# Minibinder design against a Loigolactobacillus rennini AAA+ ATPase domain

The target is an AAA+ ATPase domain-containing protein from Loigolactobacillus rennini, and the sequence used may be just one domain of it.

Target sequence: MPILLLSGPANVGKTTLIKQALIEKQLQPAGIFSQPIAGVGFALYPAAQLVAPQSQPATHIFIDRRYQPTWIKPQLFANYGVKLLTAARWAPVVLLDEIGGVDLLAPQFYAALLSLLAQPIKIIGVIKSTTNYRKQKQRQHFDVTRQRHALWQQVQRQRGQIVTVNQNQTAVYQQLSQFLTATNNF

The starting binder has 70 residues and three helices: MSKFYKLFQKLFEDEELFQIFMELFEKFADKFLKLFGSNPDGYNEEEFQKLVEKFFKKVEKLLKEFLKKQ

The two are predicted to dock like this:
Amino acid sequence: MPILLLSGPANVGKTTLIKQALIEKQLQPAGIFSQPIAGVGFALYPAAQLVAPQSQPATHIFIDRRYQPTWIKPQLFANYGVKLLTAARWAPVVLLDEIGGVDLLAPQFYAALLSLLAQPIKIIGVIKSTTNYRKQKQRQHFDVTRQRHALWQQVQRQRGQIVTVNQNQTAVYQQLSQFLTATNNF
Amino acid sequence: MSKFYKLFQKLFEDEELFQIFMELFEKFADKFLKLFGSNPDGYNEEEFQKLVEKFFKKVEKLLKEFLKKQ
């Protein structure tokens, strides 16, 4: 299977499990990584930032809580996100962390994302849970429910897996490790 | 990391070449969104796959031409 996405509650350690598996396998991913920025919100980075962090100021802040109301910038996904996803087509492994939220407000990113998922490449990542989406939708007043449905359908059409992470991290880590080692026959 | 991945990173540092890429991508995105319409329910999967394949072939051609001129 070319796609393995983790879902589940915030702070359950999904990104940490992926980071540990990528480091263990000595893999540097292409794609996207969303990082929380203390006192600010969230910034979008190249996926390699997860395993090889560089000390530099956050420049692609797509959720900025310093504003009232919170400033959401989907345009960063429409240009910078599209660049990162298009380049990822030629990478041996791709990270998509986190997709299925405000990223889907950008039609260009939505198109690039669904197109990448249809390519014969190995994809690991985090997809925003329905519970967390509904909380964010209410709090930040946006609606990507139809785009999320299409995203789920595309993962299923590509015979990908969405794994819910609760408390049994050992089994999930073994699945991640096996996925990253497996040779896909495209 | 592959040559095309690294080459693509250098491509967006060149404003002229990046603009050419963005024009190519916007044409692709317009066709993609028309295929799905405003509602992402249902689409012709064969037509979708052909559209995506054609787009990535054009990007690959752009990168190969850029590589030859370096």

The site is mostly helical, covering target stretches Ala78 to Trp90, Pro107 to Gln119 and Ala150 to Gln158, with loop residues such as Ala30 and Ala91 at one edge. All structures and effects on binding described here are computed, not measured. Each design makes two changes to the parent, the best binder so far, and is compared with it. Changed residues always belong to the binder.

## Helix faces and the connecting loop

The first design changes phenylalanine 25 to tyrosine and phenylalanine 48 to isoleucine. Phe25 lies against target Val82, Gln108 and Ala112, and Phe48 against target Ala118 and Gln154. The predicted loss is large, and the binder cannot be placed reliably. A hydroxyl may fit poorly in the largely nonpolar surroundings of position 25, though either change could be responsible.

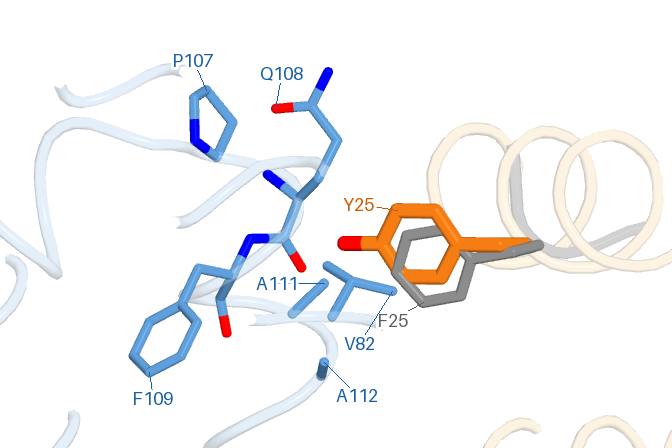
Phenylalanine 25 to tyrosine, overlaid on the parent's pose near target Val82, Gln108 and Ala112, with the old side chain gray, the new one orange and target residues blue. Here and below, any dashes link polar atoms that lie close in one sampled model; some don't hold up in repeat predictions, and the text doesn't count them.

Next come phenylalanine 12 to tyrosine and valine 59 to alanine, at positions touching target Lys83 and Trp90 respectively. The modelled interface deteriorates sharply, leaving no trustworthy binding geometry. Alanine offers the tryptophan less surface, and the tyrosine hydroxyl may lack a partner.

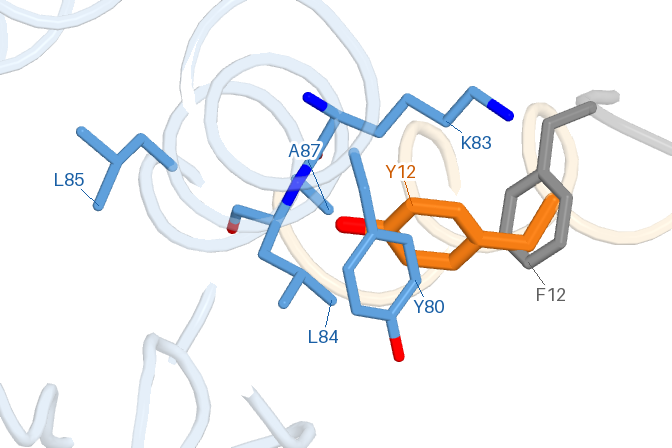
Phenylalanine 12 to tyrosine, overlaid on the parent's pose beside target Tyr80, Lys83 and Leu84.

Asparagine 39 to phenylalanine alters a loop residue with no lasting target contact, while glutamate 60 to aspartate shortens one that rests on target Trp90. Predicted affinity is much lower, and the placement is uncertain. Aspartate may fall short of the tryptophan, or the loop may need asparagine to turn.

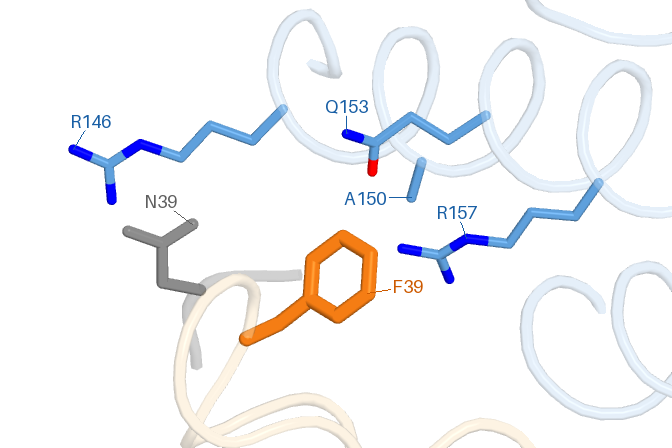
Asparagine 39 to phenylalanine, overlaid on the parent's pose near target Arg146, Ala150 and Arg157.

## Around target Lys83 and Ala118

In helix 2, phenylalanine 18 to serine removes a ring lying against target Lys83. It comes with lysine 54 to aspartate, away from the interface. The modelled interaction gets much stronger, and this design becomes the parent. Ser18 hydrogen-bonds to Lys83, while Asp54 stays clear of the target. Binder Phe12 now reaches target Tyr80 and Leu84 and binder Phe21 reaches Lys83, although binder Leu63 leaves Trp90. A small polar residue probably suits the lysine's charged tip and lets neighboring rings settle, but the charge reversal at 54 may also contribute.

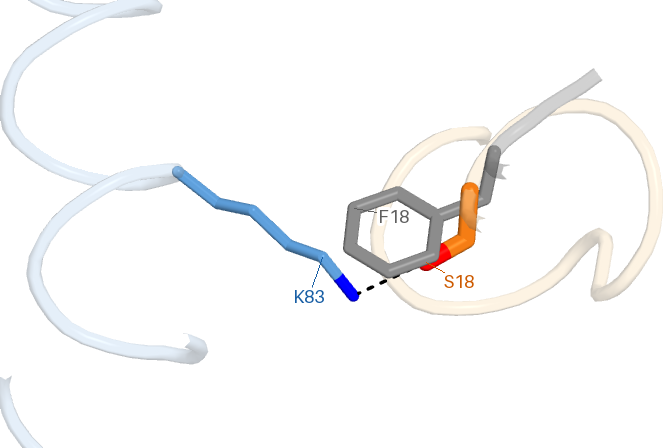
Phenylalanine 18 to serine beside target Lys83.

Helix 1 then takes phenylalanine 4 to isoleucine and phenylalanine 12 to glutamine. Phe4 meets target Trp90, and Phe12 covers target Tyr80, Lys83 and Leu84. The result is a large predicted loss with no dependable pose. Giving up both flat rings plausibly leaves too little nonpolar surface to seat this helix.

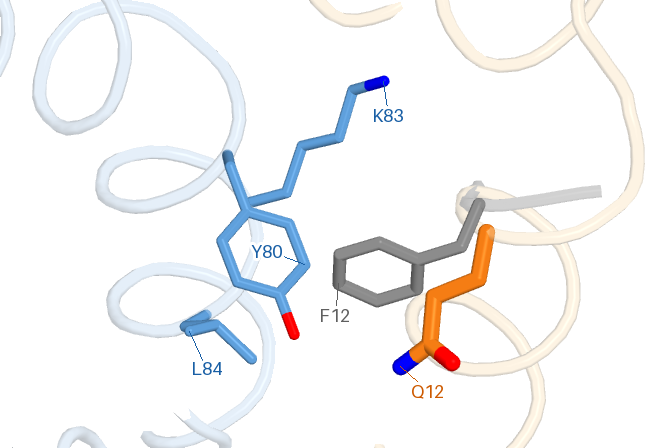
Phenylalanine 12 to glutamine, overlaid on the parent's pose by target Tyr80, Lys83 and Leu84.

In helix 3, phenylalanine 48 to valine trims a side chain touching target Ala118, and glutamate 53 to asparagine replaces one with no regular target contact. The modelled interface improves, so both changes join the parent. Val48 sits off the target, and Asn53 grazes target Arg89. Binder Phe32, Leu33 and Phe56 pick up target Ser115, Ala111 and Thr86 respectively, while some contacts with Pro107, Tyr110 and Ser115 lapse. The benefit may lie in this repacking, and neither change can be credited alone.

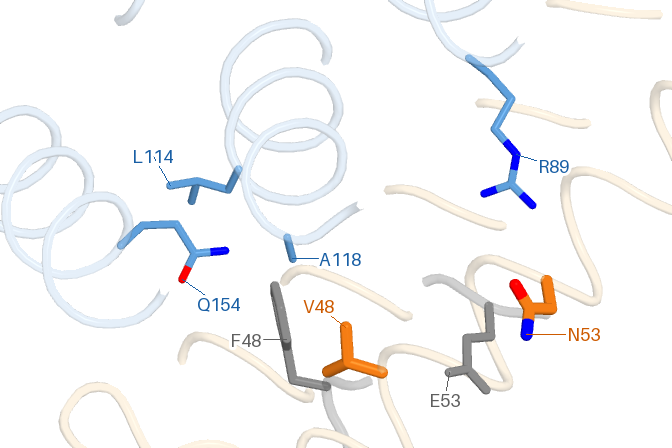
Phenylalanine 48 to valine and glutamate 53 to asparagine, with target Arg89, Leu114, Ala118 and Gln154.

## The rim of the interface

Glutamate 26 to asparagine and glutamate 45 to aspartate shorten two peripheral residues. The first brushes target Gln108, the second target Arg157 and Gln158. Predicted affinity is lower. Asn26 and Asp45 still skim Gln108 and Arg157, and helix 3 even gains contacts, so the contacts do not explain the result.

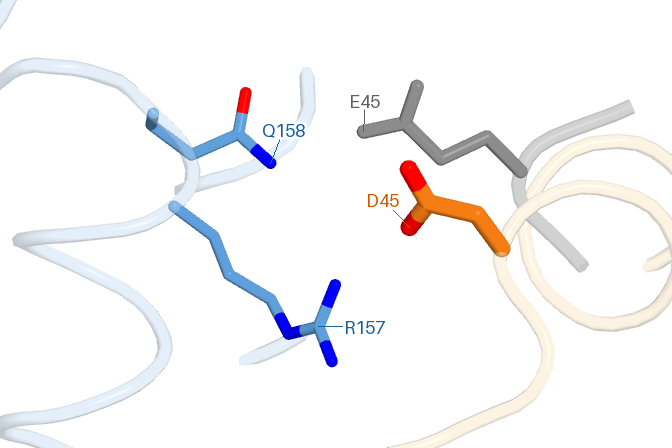
Glutamate 45 to aspartate near target Arg157 and Gln158.

Leucine 11 only just reaches target Lys83, and proline 40 has no stable target contact in this parent. With leucine 11 to lysine and proline 40 to alanine, the modelled interaction gets weaker. Neither new residue engages the target. Binder Tyr5 slides toward target Trp90, Ala91 and Pro92, while binder Phe8 loses Lys83 and Phe12 loses Tyr80. A positive charge near Lys83 may displace helix 1, and the loop may miss proline's rigidity.

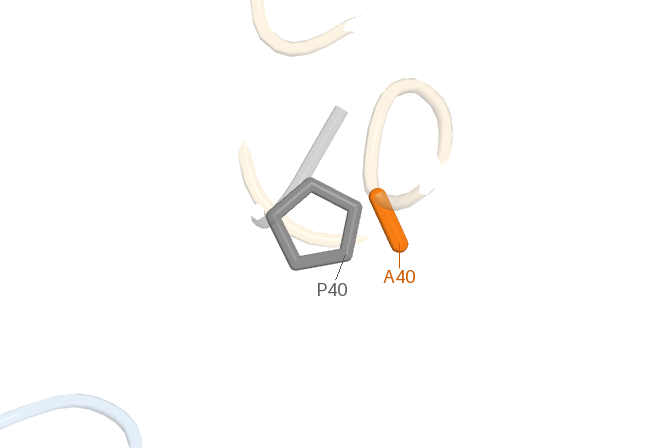
Proline 40 to alanine, with no target residue near enough to draw.

## Helix 2 and its neighbors

Two rings grow with phenylalanine 12 to tryptophan and phenylalanine 21 to tryptophan. Phe12 spans target Tyr80, Lys83 and Leu84, and Phe21 spans target Val82, Lys83 and Thr86. The modelled interface deteriorates greatly. Trp21 keeps its partners, but Trp12 retains only Lys83. Binder Ser18 loses its hydrogen bond and binder Met22 leaves target Asn79 and Lys83, which suggests crowding around the lysine.

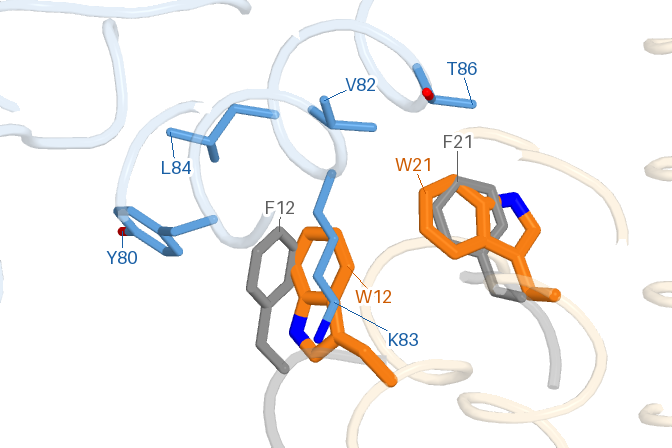
Phenylalanines 12 and 21 to tryptophan, with target Tyr80, Val82, Lys83, Leu84 and Thr86.

Phenylalanine 25 to proline and phenylalanine 32 to aspartate act on the middle of helix 2. Phe25 contacts target Val82, Gln108 and Ala112, and Phe32 contacts target Ala111, Leu114 and Ser115. Predicted affinity falls steeply, and no credible complex emerges. Proline likely distorts the helix, while aspartate brings a charge to a largely nonpolar patch.

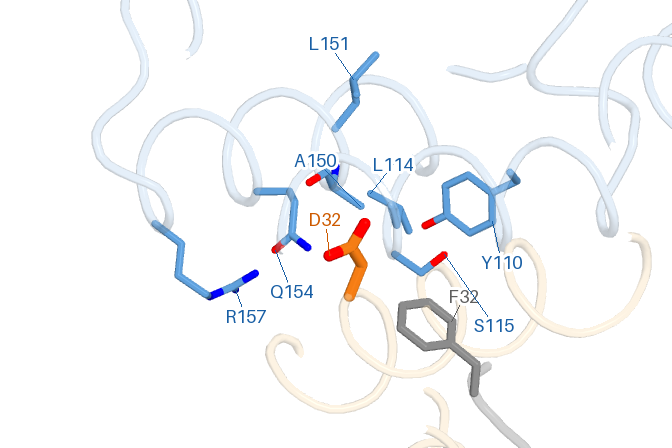
Phenylalanine 32 to aspartate, overlaid on the parent's pose near target Tyr110, Leu114 and Ser115.

Farther along are phenylalanine 36 to tyrosine and tyrosine 43 to glycine. Phe36 touches target Leu114 and Ala150, while Tyr43 lies along target Gln154 and Arg157 and hydrogen-bonds to the glutamine. There is a predicted loss. Tyr36 keeps Leu114 and exchanges Ala150 for a hydrogen bond to Arg157, but Gly43 holds nothing. The new bond apparently cannot make up for the missing loop contacts.

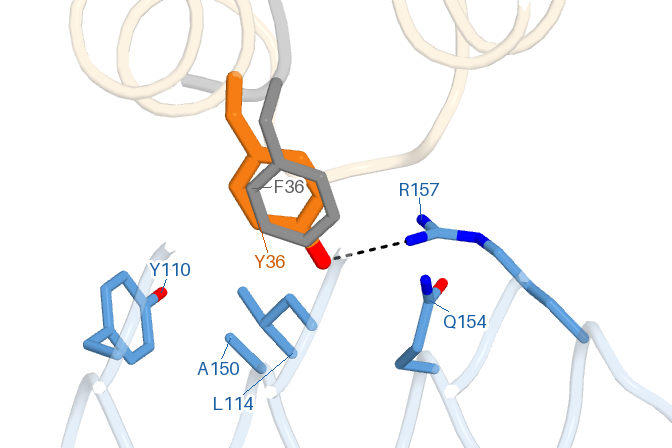
Phenylalanine 36 to tyrosine among target Leu114, Ala150, Gln154 and Arg157.

Another design pairs phenylalanine 21 to tryptophan, over target Val82, Lys83 and Thr86, with phenylalanine 36 to tyrosine, by target Leu114 and Ala150. The modelled interaction gets weaker. Trp21 preserves its contacts, but Tyr36 drifts off the target. Binder Phe12 loses Tyr80 and Leu84, and the Ser18 hydrogen bond disappears. That bond is missing in both Trp21 designs, hinting that the larger ring disturbs its neighbors.

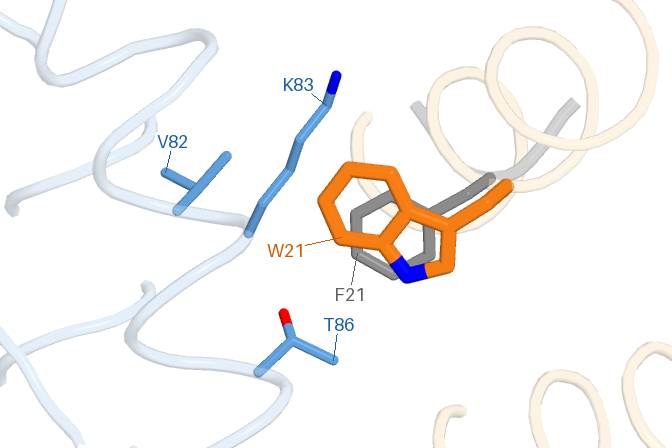
Phenylalanine 21 to tryptophan against target Val82, Lys83 and Thr86.

## Around target Trp90 and Gln154

Serine 2 to methionine changes a residue in faint contact with target Trp90. Its companion, phenylalanine 8 to glutamine, replaces a ring spanning target Lys83, Thr86, Ala87 and Trp90. Predicted affinity is lower. Met2 finds no partner, and Gln8 touches only target Leu84. Binder Phe4 moves onto target Ala30, Ala91 and Pro92 as binder Tyr5 leaves Ala30 and Ala87, so helix 1 seems to slip without the ring.

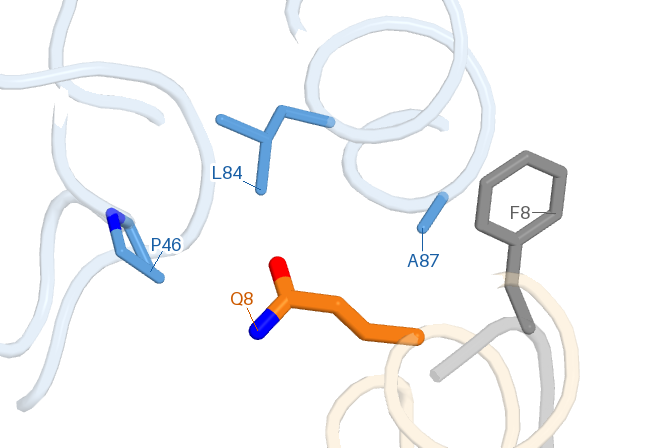
Phenylalanine 8 to glutamine near target Pro46, Leu84 and Ala87, with the parent overlaid on the new pose.

Phenylalanine 28 to leucine and tyrosine 43 to leucine replace rings that meet target Ser115, and target Gln154 and Arg157, respectively. A large predicted loss follows, with the binder's position left in doubt. Leucine cannot supply tyrosine's hydrogen bond to Gln154, and it may fill less space at 28.

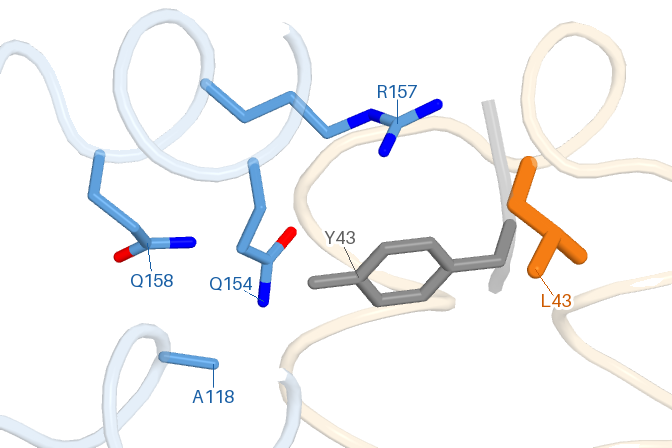
Tyrosine 43 to leucine, with target Ala118, Gln154, Arg157 and Gln158.

Phenylalanine 8 to glycine removes the side chain over target Lys83, Thr86, Ala87 and Trp90, and glutamine 49 to histidine alters one that skims target Ala118 and Gln119. The modelled interface deteriorates. Gly8 scarcely reaches Ala87, His49 is out of contact, and binder Glu60 loses its hydrogen bond to Trp90. As with glutamine here, the ring's broad coverage is probably missed, and glycine may also loosen the helix.

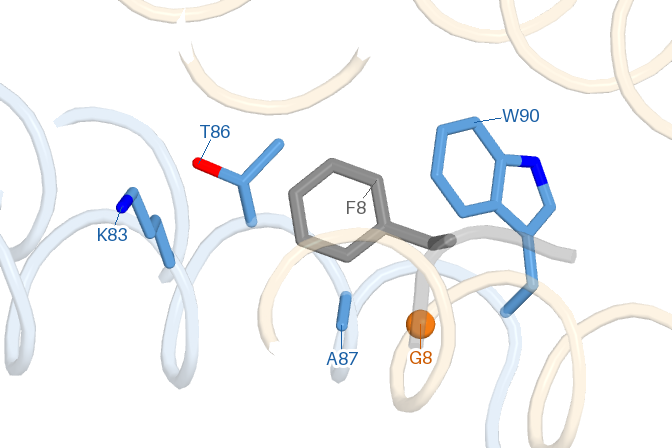
Phenylalanine 8 to glycine, with target Lys83, Thr86, Ala87 and Trp90.

Leucine 11 to tryptophan and valine 59 to tyrosine add bulk where the parent lightly touches target Lys83 and rests on target Trp90. The modelled interaction gets far weaker. Tyr59 reaches both Thr86 and Trp90, while Trp11 has no lasting partner. Binder Phe8 loses Lys83 and Thr86, and Phe12 loses Tyr80, suggesting that the added bulk pushes helix 1 aside.

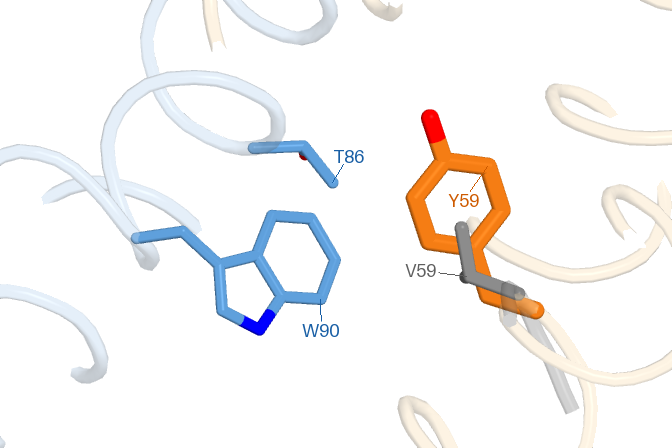
Valine 59 to tyrosine beside target Thr86 and Trp90.

Alanine 29 to leucine enlarges a residue at the edge of target Ala111, and phenylalanine 56 to glutamine replaces a ring set against target Thr86, Arg89 and Trp90. Predicted affinity is far lower, and no binding mode is convincing. Glutamine probably covers the arginine and tryptophan less well, and leucine may not fit at 29.

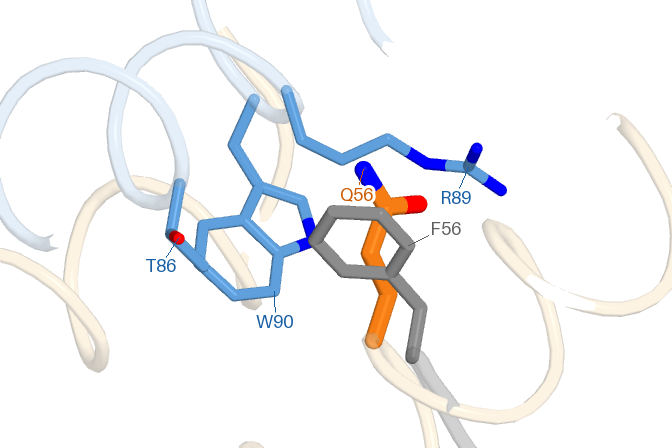
Phenylalanine 56 to glutamine, overlaid on the parent's pose by target Thr86, Arg89 and Trp90.

Tyrosine 43 to histidine and glutamate 60 to lysine change the residues that hydrogen-bond to target Gln154 and Trp90. The outcome is a predicted loss. His43 is out of contact, and Lys60 leans on Trp90 without the bond. Histidine may be too short, and lysine's charged tip cannot accept a hydrogen bond from the tryptophan ring.

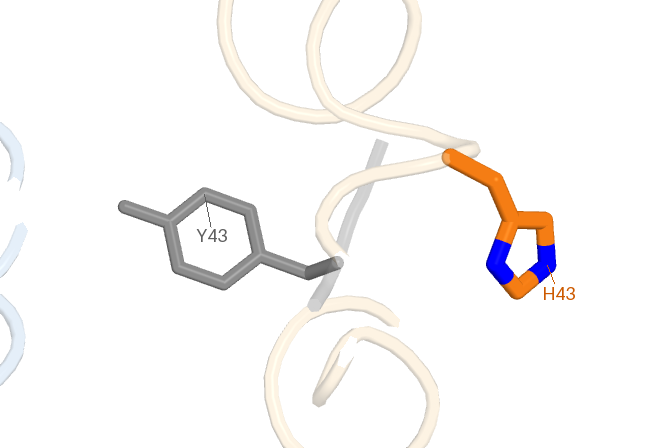
Tyrosine 43 to histidine, with the parent overlaid on the new pose and no target residue near enough to draw.

## What the target wants from a binder

The best design carries phenylalanine 18 to serine, phenylalanine 48 to valine, glutamate 53 to asparagine and lysine 54 to aspartate. Its predicted affinity is much higher than the starting binder's, and its interface is modelled with confidence.

Final sequence: MSKFYKLFQKLFEDEELSQIFMELFEKFADKFLKLFGSNPDGYNEEEVQKLVNDFFKKVEKLLKEFLKKQ

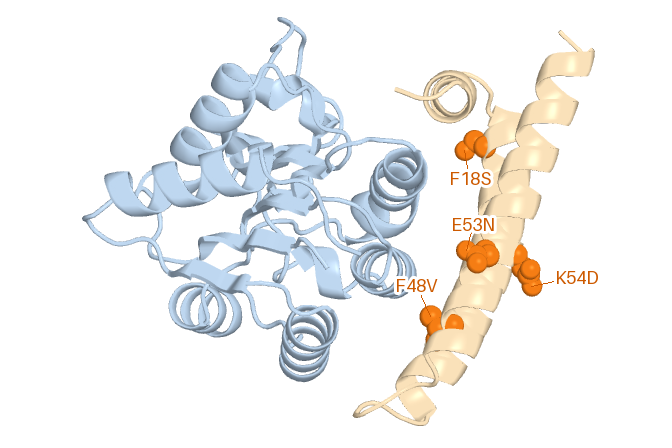
The final complex, with the target pale blue, the binder pale orange and side chains that differ from the start as orange spheres.

Because changes come in pairs, preferences at single positions are inferences. The predictions favor a broad phenylalanine face. Binder Phe8, Phe12 and Phe21 cover the target helix from Tyr80 to Trp90, Phe4 and Phe56 meet Trp90, and Phe25, Phe28, Phe32 and Phe36 follow the helix from Gln108 to Ser115.

Around that face, they favor small, polar serine at binder position 18 for target Lys83, tyrosine at 43 for target Gln154 and Arg157, and compact valine at 59 with hydrogen-bonding glutamate at 60 for target Trp90. Position 48 does not appear to need a ring, as valine serves there alongside Asn53.

The predictions disfavor polar or very small replacements for the central rings, tyrosine at binder positions 12, 25 and 36, tryptophan at 11, 12 and 21, proline within helix 2, and loss of Tyr43. Extra bulk or a new contact is best avoided when it displaces the packing already around target Lys83 and Trp90.